Q: The target is a DUF7661 domain-containing protein from Alcaligenaceae, possibly just one domain of it.

Target sequence: MKFDVYGRFALEVLHTTRGWEVYRLTDGKHVRADDIIIPADMAVGDIAAYLDDLLHEISRPGDRIVEL

Starting minibinder, 82 residues: GVLRADRGALVIRIPKSEITEEELEELVEEIVREYGVKVKEPQRAAKGRLFFSDENMLLIVVHDYGDEYEVKVRLYRREASQ

In silico complex, binder last:
């Protein structure tokens, strides 16, 4: 699944045997975002809100995280 | 089970002039204690700390807004999978 973060960049979140893995989509490349940890047993429906909690300080009023 | 967010988050804003970094850490520990979440070591996730118990996870995020801190607290409950 992919998320648009505040209209500034995208994250790809993959459910693997190791849990949730997060990648930044930059310059046509997928780069592992090791600084973003999503608990392996988190419900898929809560991931967007969780990412928003973590990244909120870089948002502006009205900015949202949107699943693509 | 699956972790799902409870509704609502606790948000505390504290001027940096009113709290030291040591006092801020004590506040976080007190919040963890109030929610009844006991962990050996929290897991870091960006600016967040994750405190796990058998039934719950507590997310505590400390944002630095220049002249104040913002402490945001969200509880996730583990739903039974039976």
């Amino acid at each position: 699944m992919k998320f648009d973060v505040y209209g500034r960049f995208a994250l790809e979140v993959l459910h693997t045997t190791r849990g949730w893995e997060v990648y930044r989509l930059t310059d046509g490349k997928h780069v592992r975002a090791d600084d973003i940890i999503i608990p392996a047993d988190m419900a898929v429906g809560d991931i967007a809100a969780y990412l928003d909690d973590l990244l909120h300080e870089i948002s502006r009023p009205g900015d949202r995280i949107v699943e693509l | 089970g699956v972790l799902r967010a409870d509704r609502g988050a606790l948000v505390i804003r504290i001027p940096k002039s009113e709290i030291t970094e040591e006092e801020l850490e004590e506040l976080v520990e007190e919040i963890v204690r109030e929610y009844g979440v006991k962990v050996k070591e929290p897991q870091r996730a960006a600016k967040g700390r994750l405190f796990f118990s058998d039934e719950n996870m507590l997310l505590i995020v400390v944002h630095d807004y220049g002249d104040e801190y913002e402490v945001k607290v969200r509880l996730y409950r583990r739903e039974a999978s039976q």

What does the site look like?

A: A target loop carrying Asp35, Ile37, Pro39, Asp41, Met42 and Ala43 leads into a helical stretch presenting Asp46, Tyr50, Asp53, Leu54, His56 and Glu57. The binder meets this acidic, partly hydrophobic surface mainly with its strands. All structures and binding effects here are computed, and none is measured.

Q: What does Leu3Phe do to the binder?

A: It is level with the starting design by the score. Either residue rests against target Asp41 and forms backbone hydrogen bonds with Asp41 and Ala43. This strand position seems to work through its main chain, so the ring adds little.

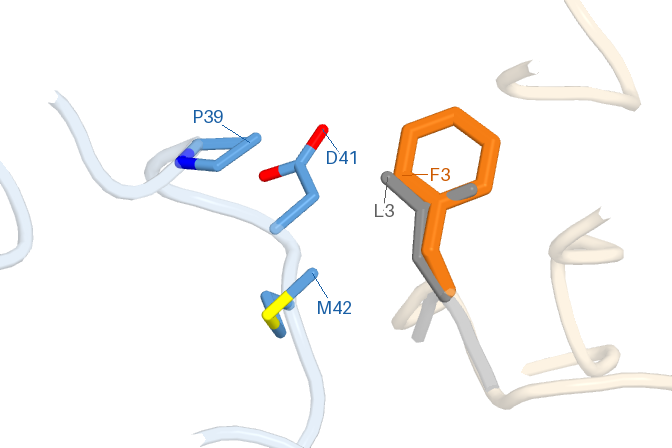
Leu3Phe near target Pro39, Asp41 and Met42, with the old side chain gray, the new one orange and target residues blue. Each close-up shows one of several predicted models, with close polar atoms joined by dashes; the discussion ignores those that don't recur across predictions.

Q: And Ala46His?

A: The score is essentially unchanged, so the starting design remains the incumbent. This loop residue keeps its backbone hydrogen bond with target Asp35, and the histidine's added contact with target Leu55 brings no evident benefit.

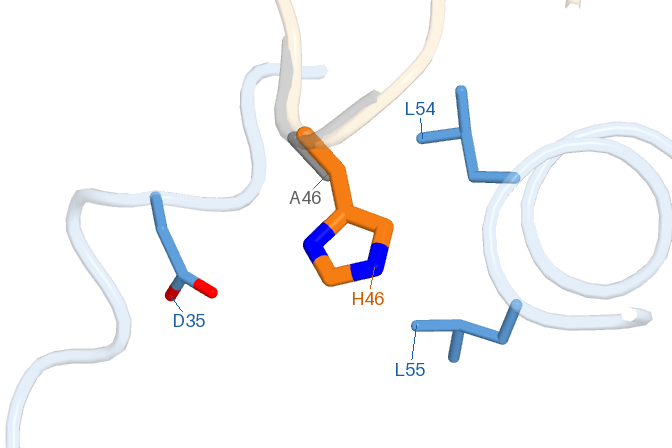
Ala46His beside target Asp35, Leu54 and Leu55.

Q: How does Ala9Pro/Lys72Arg fare?

A: This variant is superior by the score and becomes the incumbent. Arg72 keeps the lysine's salt bridge to target Asp53 and also hydrogen-bonds to and lies against target His56. Binder Val61 gains contact with target Leu54, while Pro9, in a loop, only grazes Asp53. Arginine's broad guanidinium group plausibly helps by serving two partners, but the proline may contribute too.

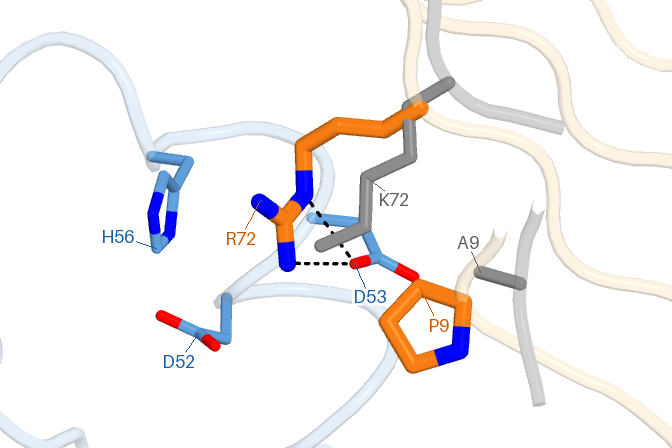
Lys72Arg and Ala9Pro with target Asp52, Asp53 and His56.

Q: What about Tyr65Glu?

A: By the score, it is inferior. The loop tyrosine lies against target Glu57, whereas glutamate hardly reaches it, and binder His63 loses its hydrogen bond to Glu57. Losing the ring's contact probably hurts, perhaps compounded by repulsion between the acids.

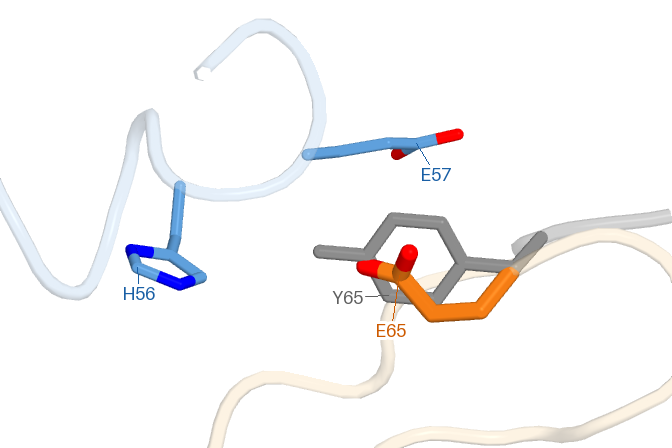
Tyr65Glu near target His56 and Glu57.

Q: And Gly1Glu/Tyr65Gln?

A: The pair is inferior by the score. Position 1 stays marginal to target Asp41, Gln65 makes no lasting contact, and binder Leu50 leaves target Pro39. Since glutamine is neutral, the missing ring is a better shared explanation for both Tyr65 variants than charge, though Glu1 clouds the comparison.

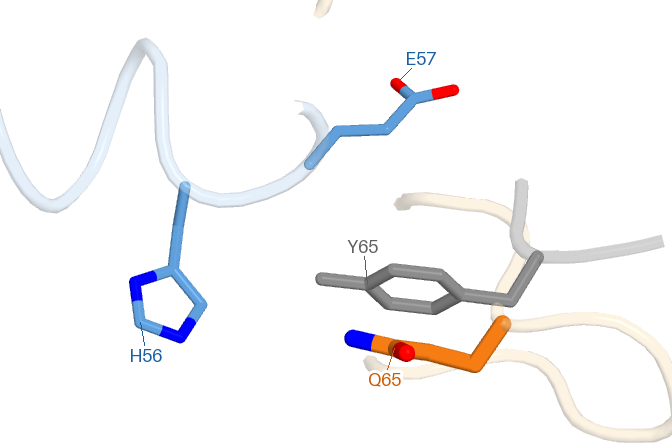
Tyr65Gln near target His56 and Glu57.

Q: What comes of Ala5Glu/Lys47Phe/Leu59Val/Arg72Ala?

A: The score marks it far inferior, and no reliable binding arrangement is predicted. It removes the Lys47 and Arg72 salt bridges to target Glu57 and Asp53, shortens the side chain facing target Tyr50, and adds an acid near target Asp46. Lost charge complementarity is a likely cause, but no single substitution can be blamed.

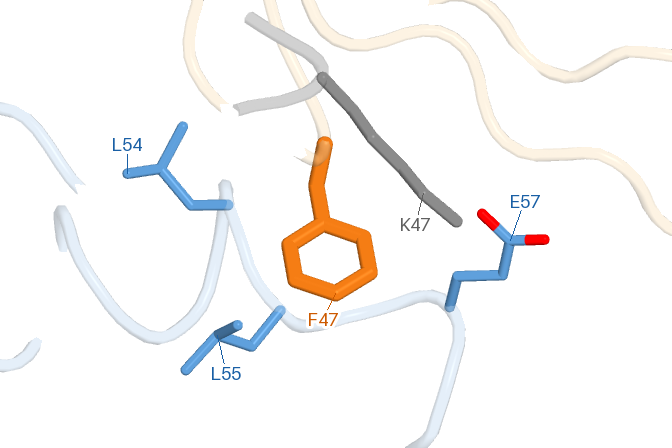
Lys47Phe with target Leu54, Leu55 and Glu57.

Q: How about Gly48Met/Tyr76His?

A: It comes out inferior by the score. Met48 reaches target Tyr50 and Leu54. His76 keeps the tyrosine's contact with target Met42, adds Ala49 and Tyr50, and hydrogen-bonds to Asp46. However, the binder shifts, and its Leu3 loses the backbone pairing with target Asp41, which may outweigh those gains.

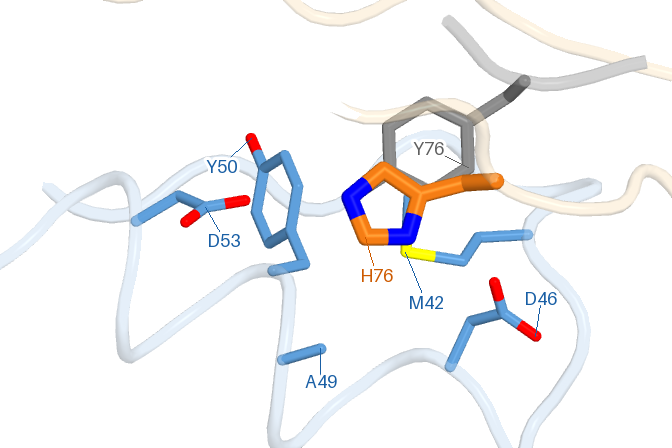
Tyr76His among target Met42, Asp46, Ala49, Tyr50 and Asp53.

Q: What does Lys47Val/Glu70Leu do?

A: This variant is inferior to the incumbent by the score. Val47 trades the salt bridge with target Glu57 for contact with Leu54, and Leu70 loses a faint contact with target His56. Hydrogen bonds from binder His63 to Glu57 and Arg72 to His56 also disappear. One hydrophobic contact seems poor compensation for these polar ones.

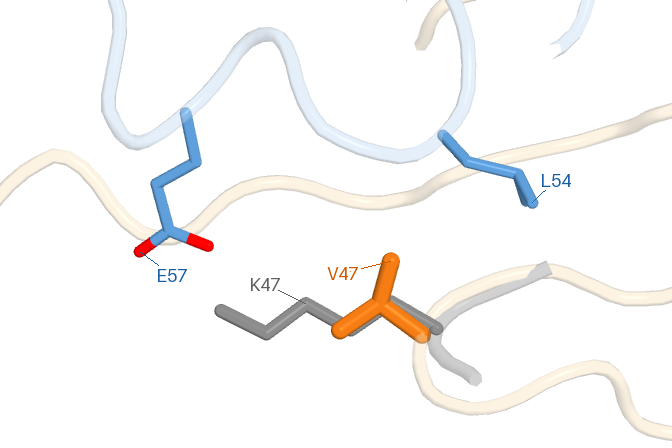
Lys47Val beside target Leu54 and Glu57.

Q: And Ala5Ile/Arg44Phe/Lys47His/Met57Gln?

A: That combination is far inferior by the score. His47 offers target Glu57 a hydrogen bond in place of a salt bridge. Ile5 adds contact with target Asp46, position 44 still skims Ile37, and position 57 still meets Pro39. Binder Leu59 loses target Asp53, and Arg72 loses its bond to His56. Removing two positive charges may matter, but the contacts leave so large a drop unexplained.

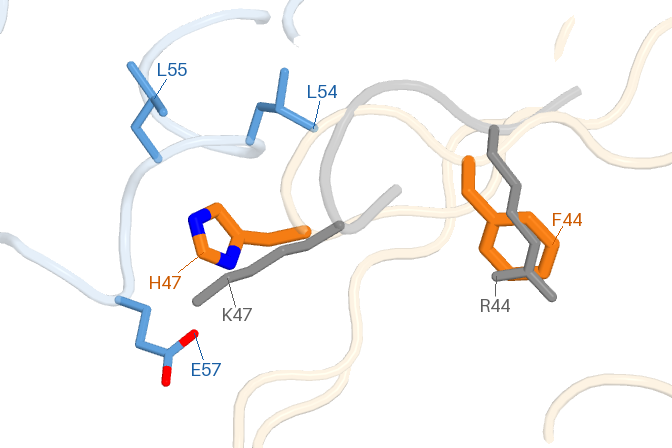
Lys47His and Arg44Phe, with target Leu54, Leu55 and Glu57.

Q: What happens with Leu59His?

A: Superior by the score, it takes over as the incumbent. On this strand, leucine touches target Tyr50 and Asp53, while histidine touches Tyr50 and Leu54. Binder Val61 and Arg72 now rest against Asp53, and Ala5 against target Asp46. The gain belongs to this lone substitution, perhaps because a flat, polar ring suits a hydrophobic patch bordered by acid.

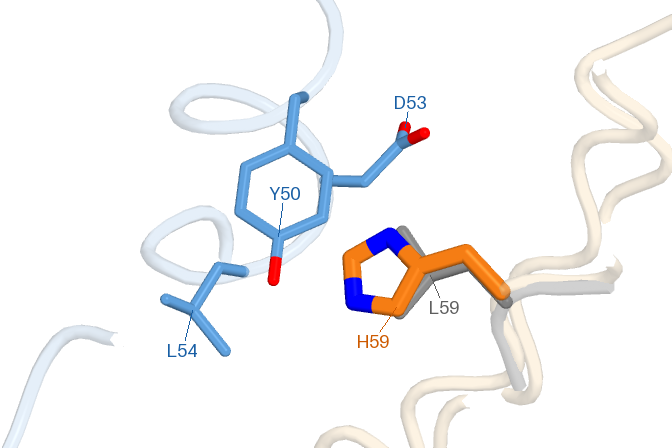
Leu59His against target Tyr50, Asp53 and Leu54.

Q: What about His63Gly/Tyr65Phe/Arg72His/Tyr76Ile?

A: It is far inferior by the score, with no dependable placement on the target. In the incumbent, His63, Tyr65 and Arg72 make hydrogen bonds around target Asp53, His56 and Glu57, and Tyr76 covers Met42 and Tyr50. Disturbing both regions together may be too much, though the individual costs are unknown.

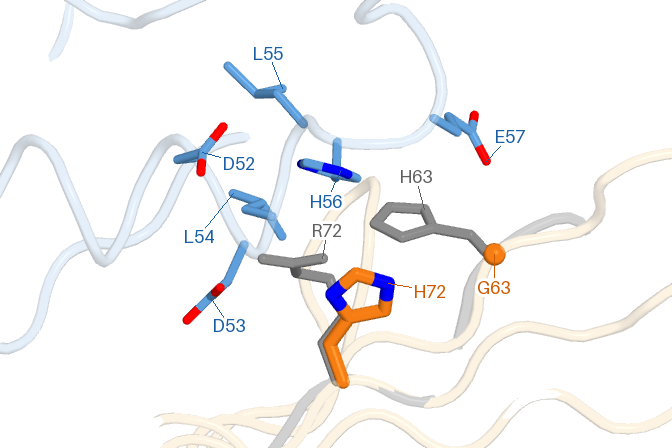
Arg72His and His63Gly, laid onto the earlier design's pose, near target Asp53, His56 and Glu57.

Q: And Pro42Glu/Ala45Ser/Ala46Gly/His63Ala?

A: The score rates this variant superior, making it the incumbent. Where Ala45 only brushes target Asp35, Ser45 hydrogen-bonds to the Ile37 backbone and to Tyr50. Gly46 restores a backbone bond with Asp35 that had faded. Ala63 gives up the histidine's hydrogen bonds but still touches target Glu57, which gains a backbone bond with binder Asp64. Position 42 stays out of contact, and binder Met57 leaves target Pro39. Small residues may let the backbones fit together better, but the credit is collective.

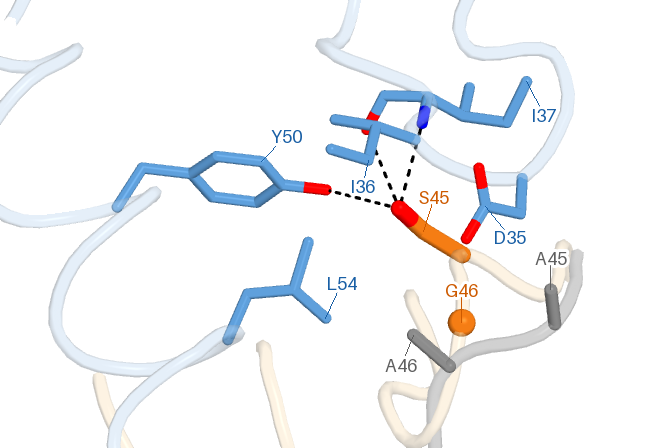
Ala45Ser and Ala46Gly, with the old binder laid onto the new pose, near target Asp35, Ile37 and Tyr50.

Q: How does Glu70Arg compare?

A: It ties by the score, and the incumbent stays. Glutamate scarcely reaches target His56, arginine finds no stable partner, and binder Asp64 loses its bond to target Glu57. Positive charge alone apparently adds little at this peripheral position.

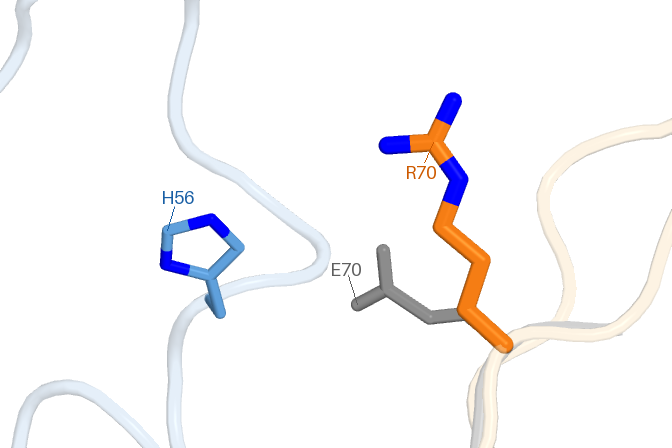
Glu70Arg near target His56.

Q: What about Gln43Glu/Lys47Arg/Gly48Asp/Ala63Leu?

A: By the score, the variant is inferior. Arg47 preserves the salt bridge to target Glu57, Asp48 hydrogen-bonds to Tyr50, Leu63 adds contact with His56, and position 43 remains marginal. But binder Ser45 exchanges its bonds to target Ile37 and Tyr50 for one to Asp35, and Gly46 loses its backbone pairing. That disruption, or the two added acids, could explain the decline.

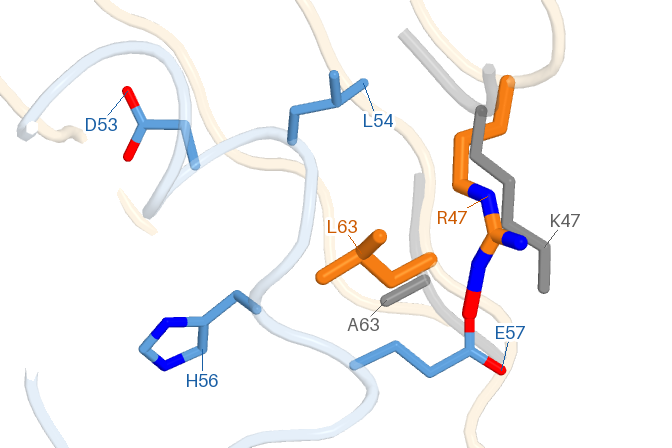
Ala63Leu and Lys47Arg with target Asp53, Leu54, His56 and Glu57.

Q: And Tyr76Met?

A: This single substitution is far inferior by the score. The binder adopts a different pose, with Met76 on target Tyr50 and Leu54 instead of Met42. The tyrosine appears to help set the binder's position, which fits the shift seen in the variant containing His76.

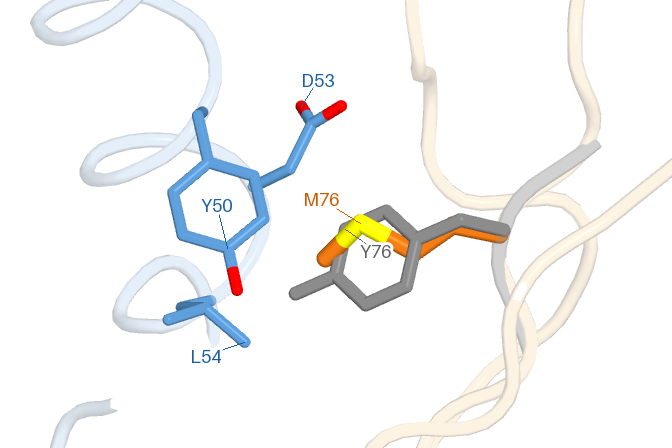
Tyr76Met, with the old binder laid onto the new pose, near target Tyr50, Asp53 and Leu54.

Q: What does Ala5Lys do?

A: It makes no clear difference by the score, so the incumbent stands. The backbone hydrogen bond to target Asp46 persists, and lysine leans on Asp46 and Ala49 without forming a salt bridge. Binder Ser45 loses its bond to target Tyr50, possibly offsetting any gain.

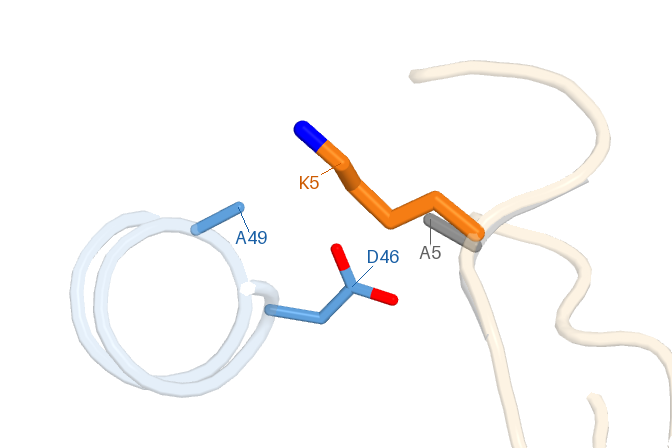
Ala5Lys beside target Asp46 and Ala49.

Q: How about Arg4Tyr/Arg74Glu?

A: The result is far inferior by the score, and the prediction settles on no trustworthy pose. Arg4 normally lies against target Ala43, and Arg74 forms a salt bridge with target Asp53. Reversing that charge probably turns attraction into repulsion, although Tyr4 may share the blame.

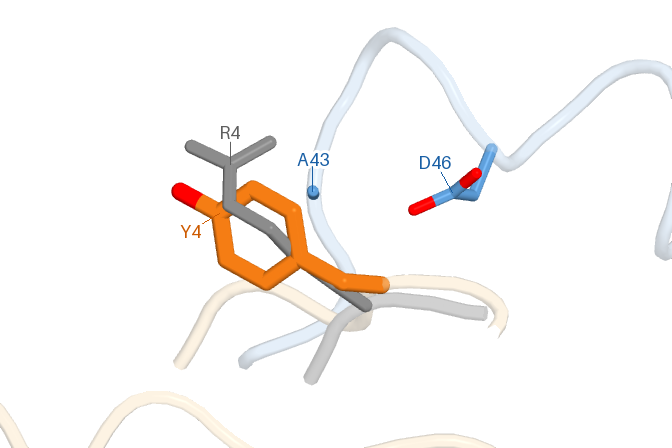
Arg4Tyr, laid onto the earlier design's pose, near target Ala43 and Asp46.

Q: And Arg74Gln/Tyr76Glu?

A: This too is far inferior by the score, without a convincing complex. Gln74 cannot form the salt bridge to target Asp53, and Glu76 replaces the ring on target Met42 with an acid near Asp46. Either could be damaging.

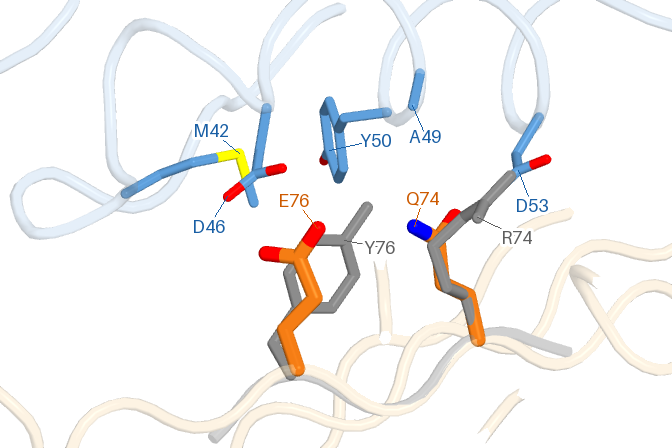
Tyr76Glu and Arg74Gln, laid onto the earlier design's pose, near target Met42, Asp46, Tyr50 and Asp53.

Q: Which design is best overall?

A: The incumbent carrying Ala9Pro/Pro42Glu/Ala45Ser/Ala46Gly/Leu59His/His63Ala/Lys72Arg is far superior to the start by the score, and its interface is predicted with confidence.

Final sequence: GVLRADRGPLVIRIPKSEITEEELEELVEEIVREYGVKVKEEQRSGKGRLFFSDENMLHIVVADYGDEYEVRVRLYRREASQ

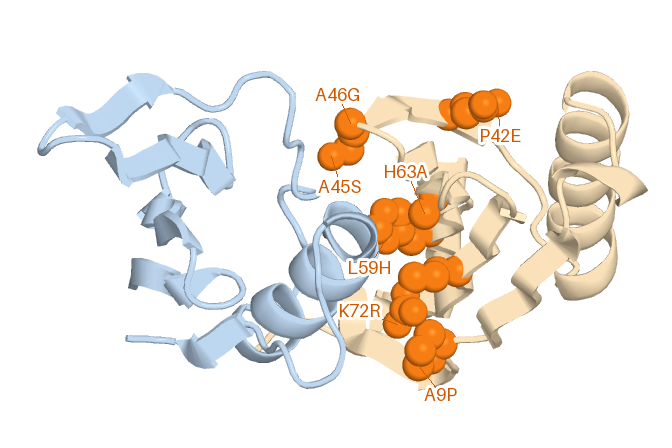
The final complex, with the target pale blue, the binder pale orange and side chains that differ from the start as orange spheres.

Q: What does this target want from a binder?

A: The predictions favor positive side chains placed to reach target acids: binder Lys47 at Glu57, Arg72 and Arg74 at Asp53, and Arg78, never varied, at Asp41. They favor rings at three binder positions: His59 on target Tyr50 and Leu54, Tyr65 on Glu57, and Tyr76 on Met42. Binder Leu50 and Phe52, also unvaried, supply hydrophobic cover for target Pro39.

Backbone bonds from binder positions 3, 5 and 46 hold the target's Asp41 and Ala43, Asp46, and Asp35 respectively, and larger side chains there bring no predicted gain. Small residues at binder positions 45, 46 and 63, including a hydrogen-bonding serine at 45, are favored as part of a group.

The predictions argue against replacing either tyrosine and, from combined substitutions only, against removing the salt bridges, adding acids facing the site, or enlarging binder Gly48. Extra contacts are not expected to help when they displace the backbone pairing.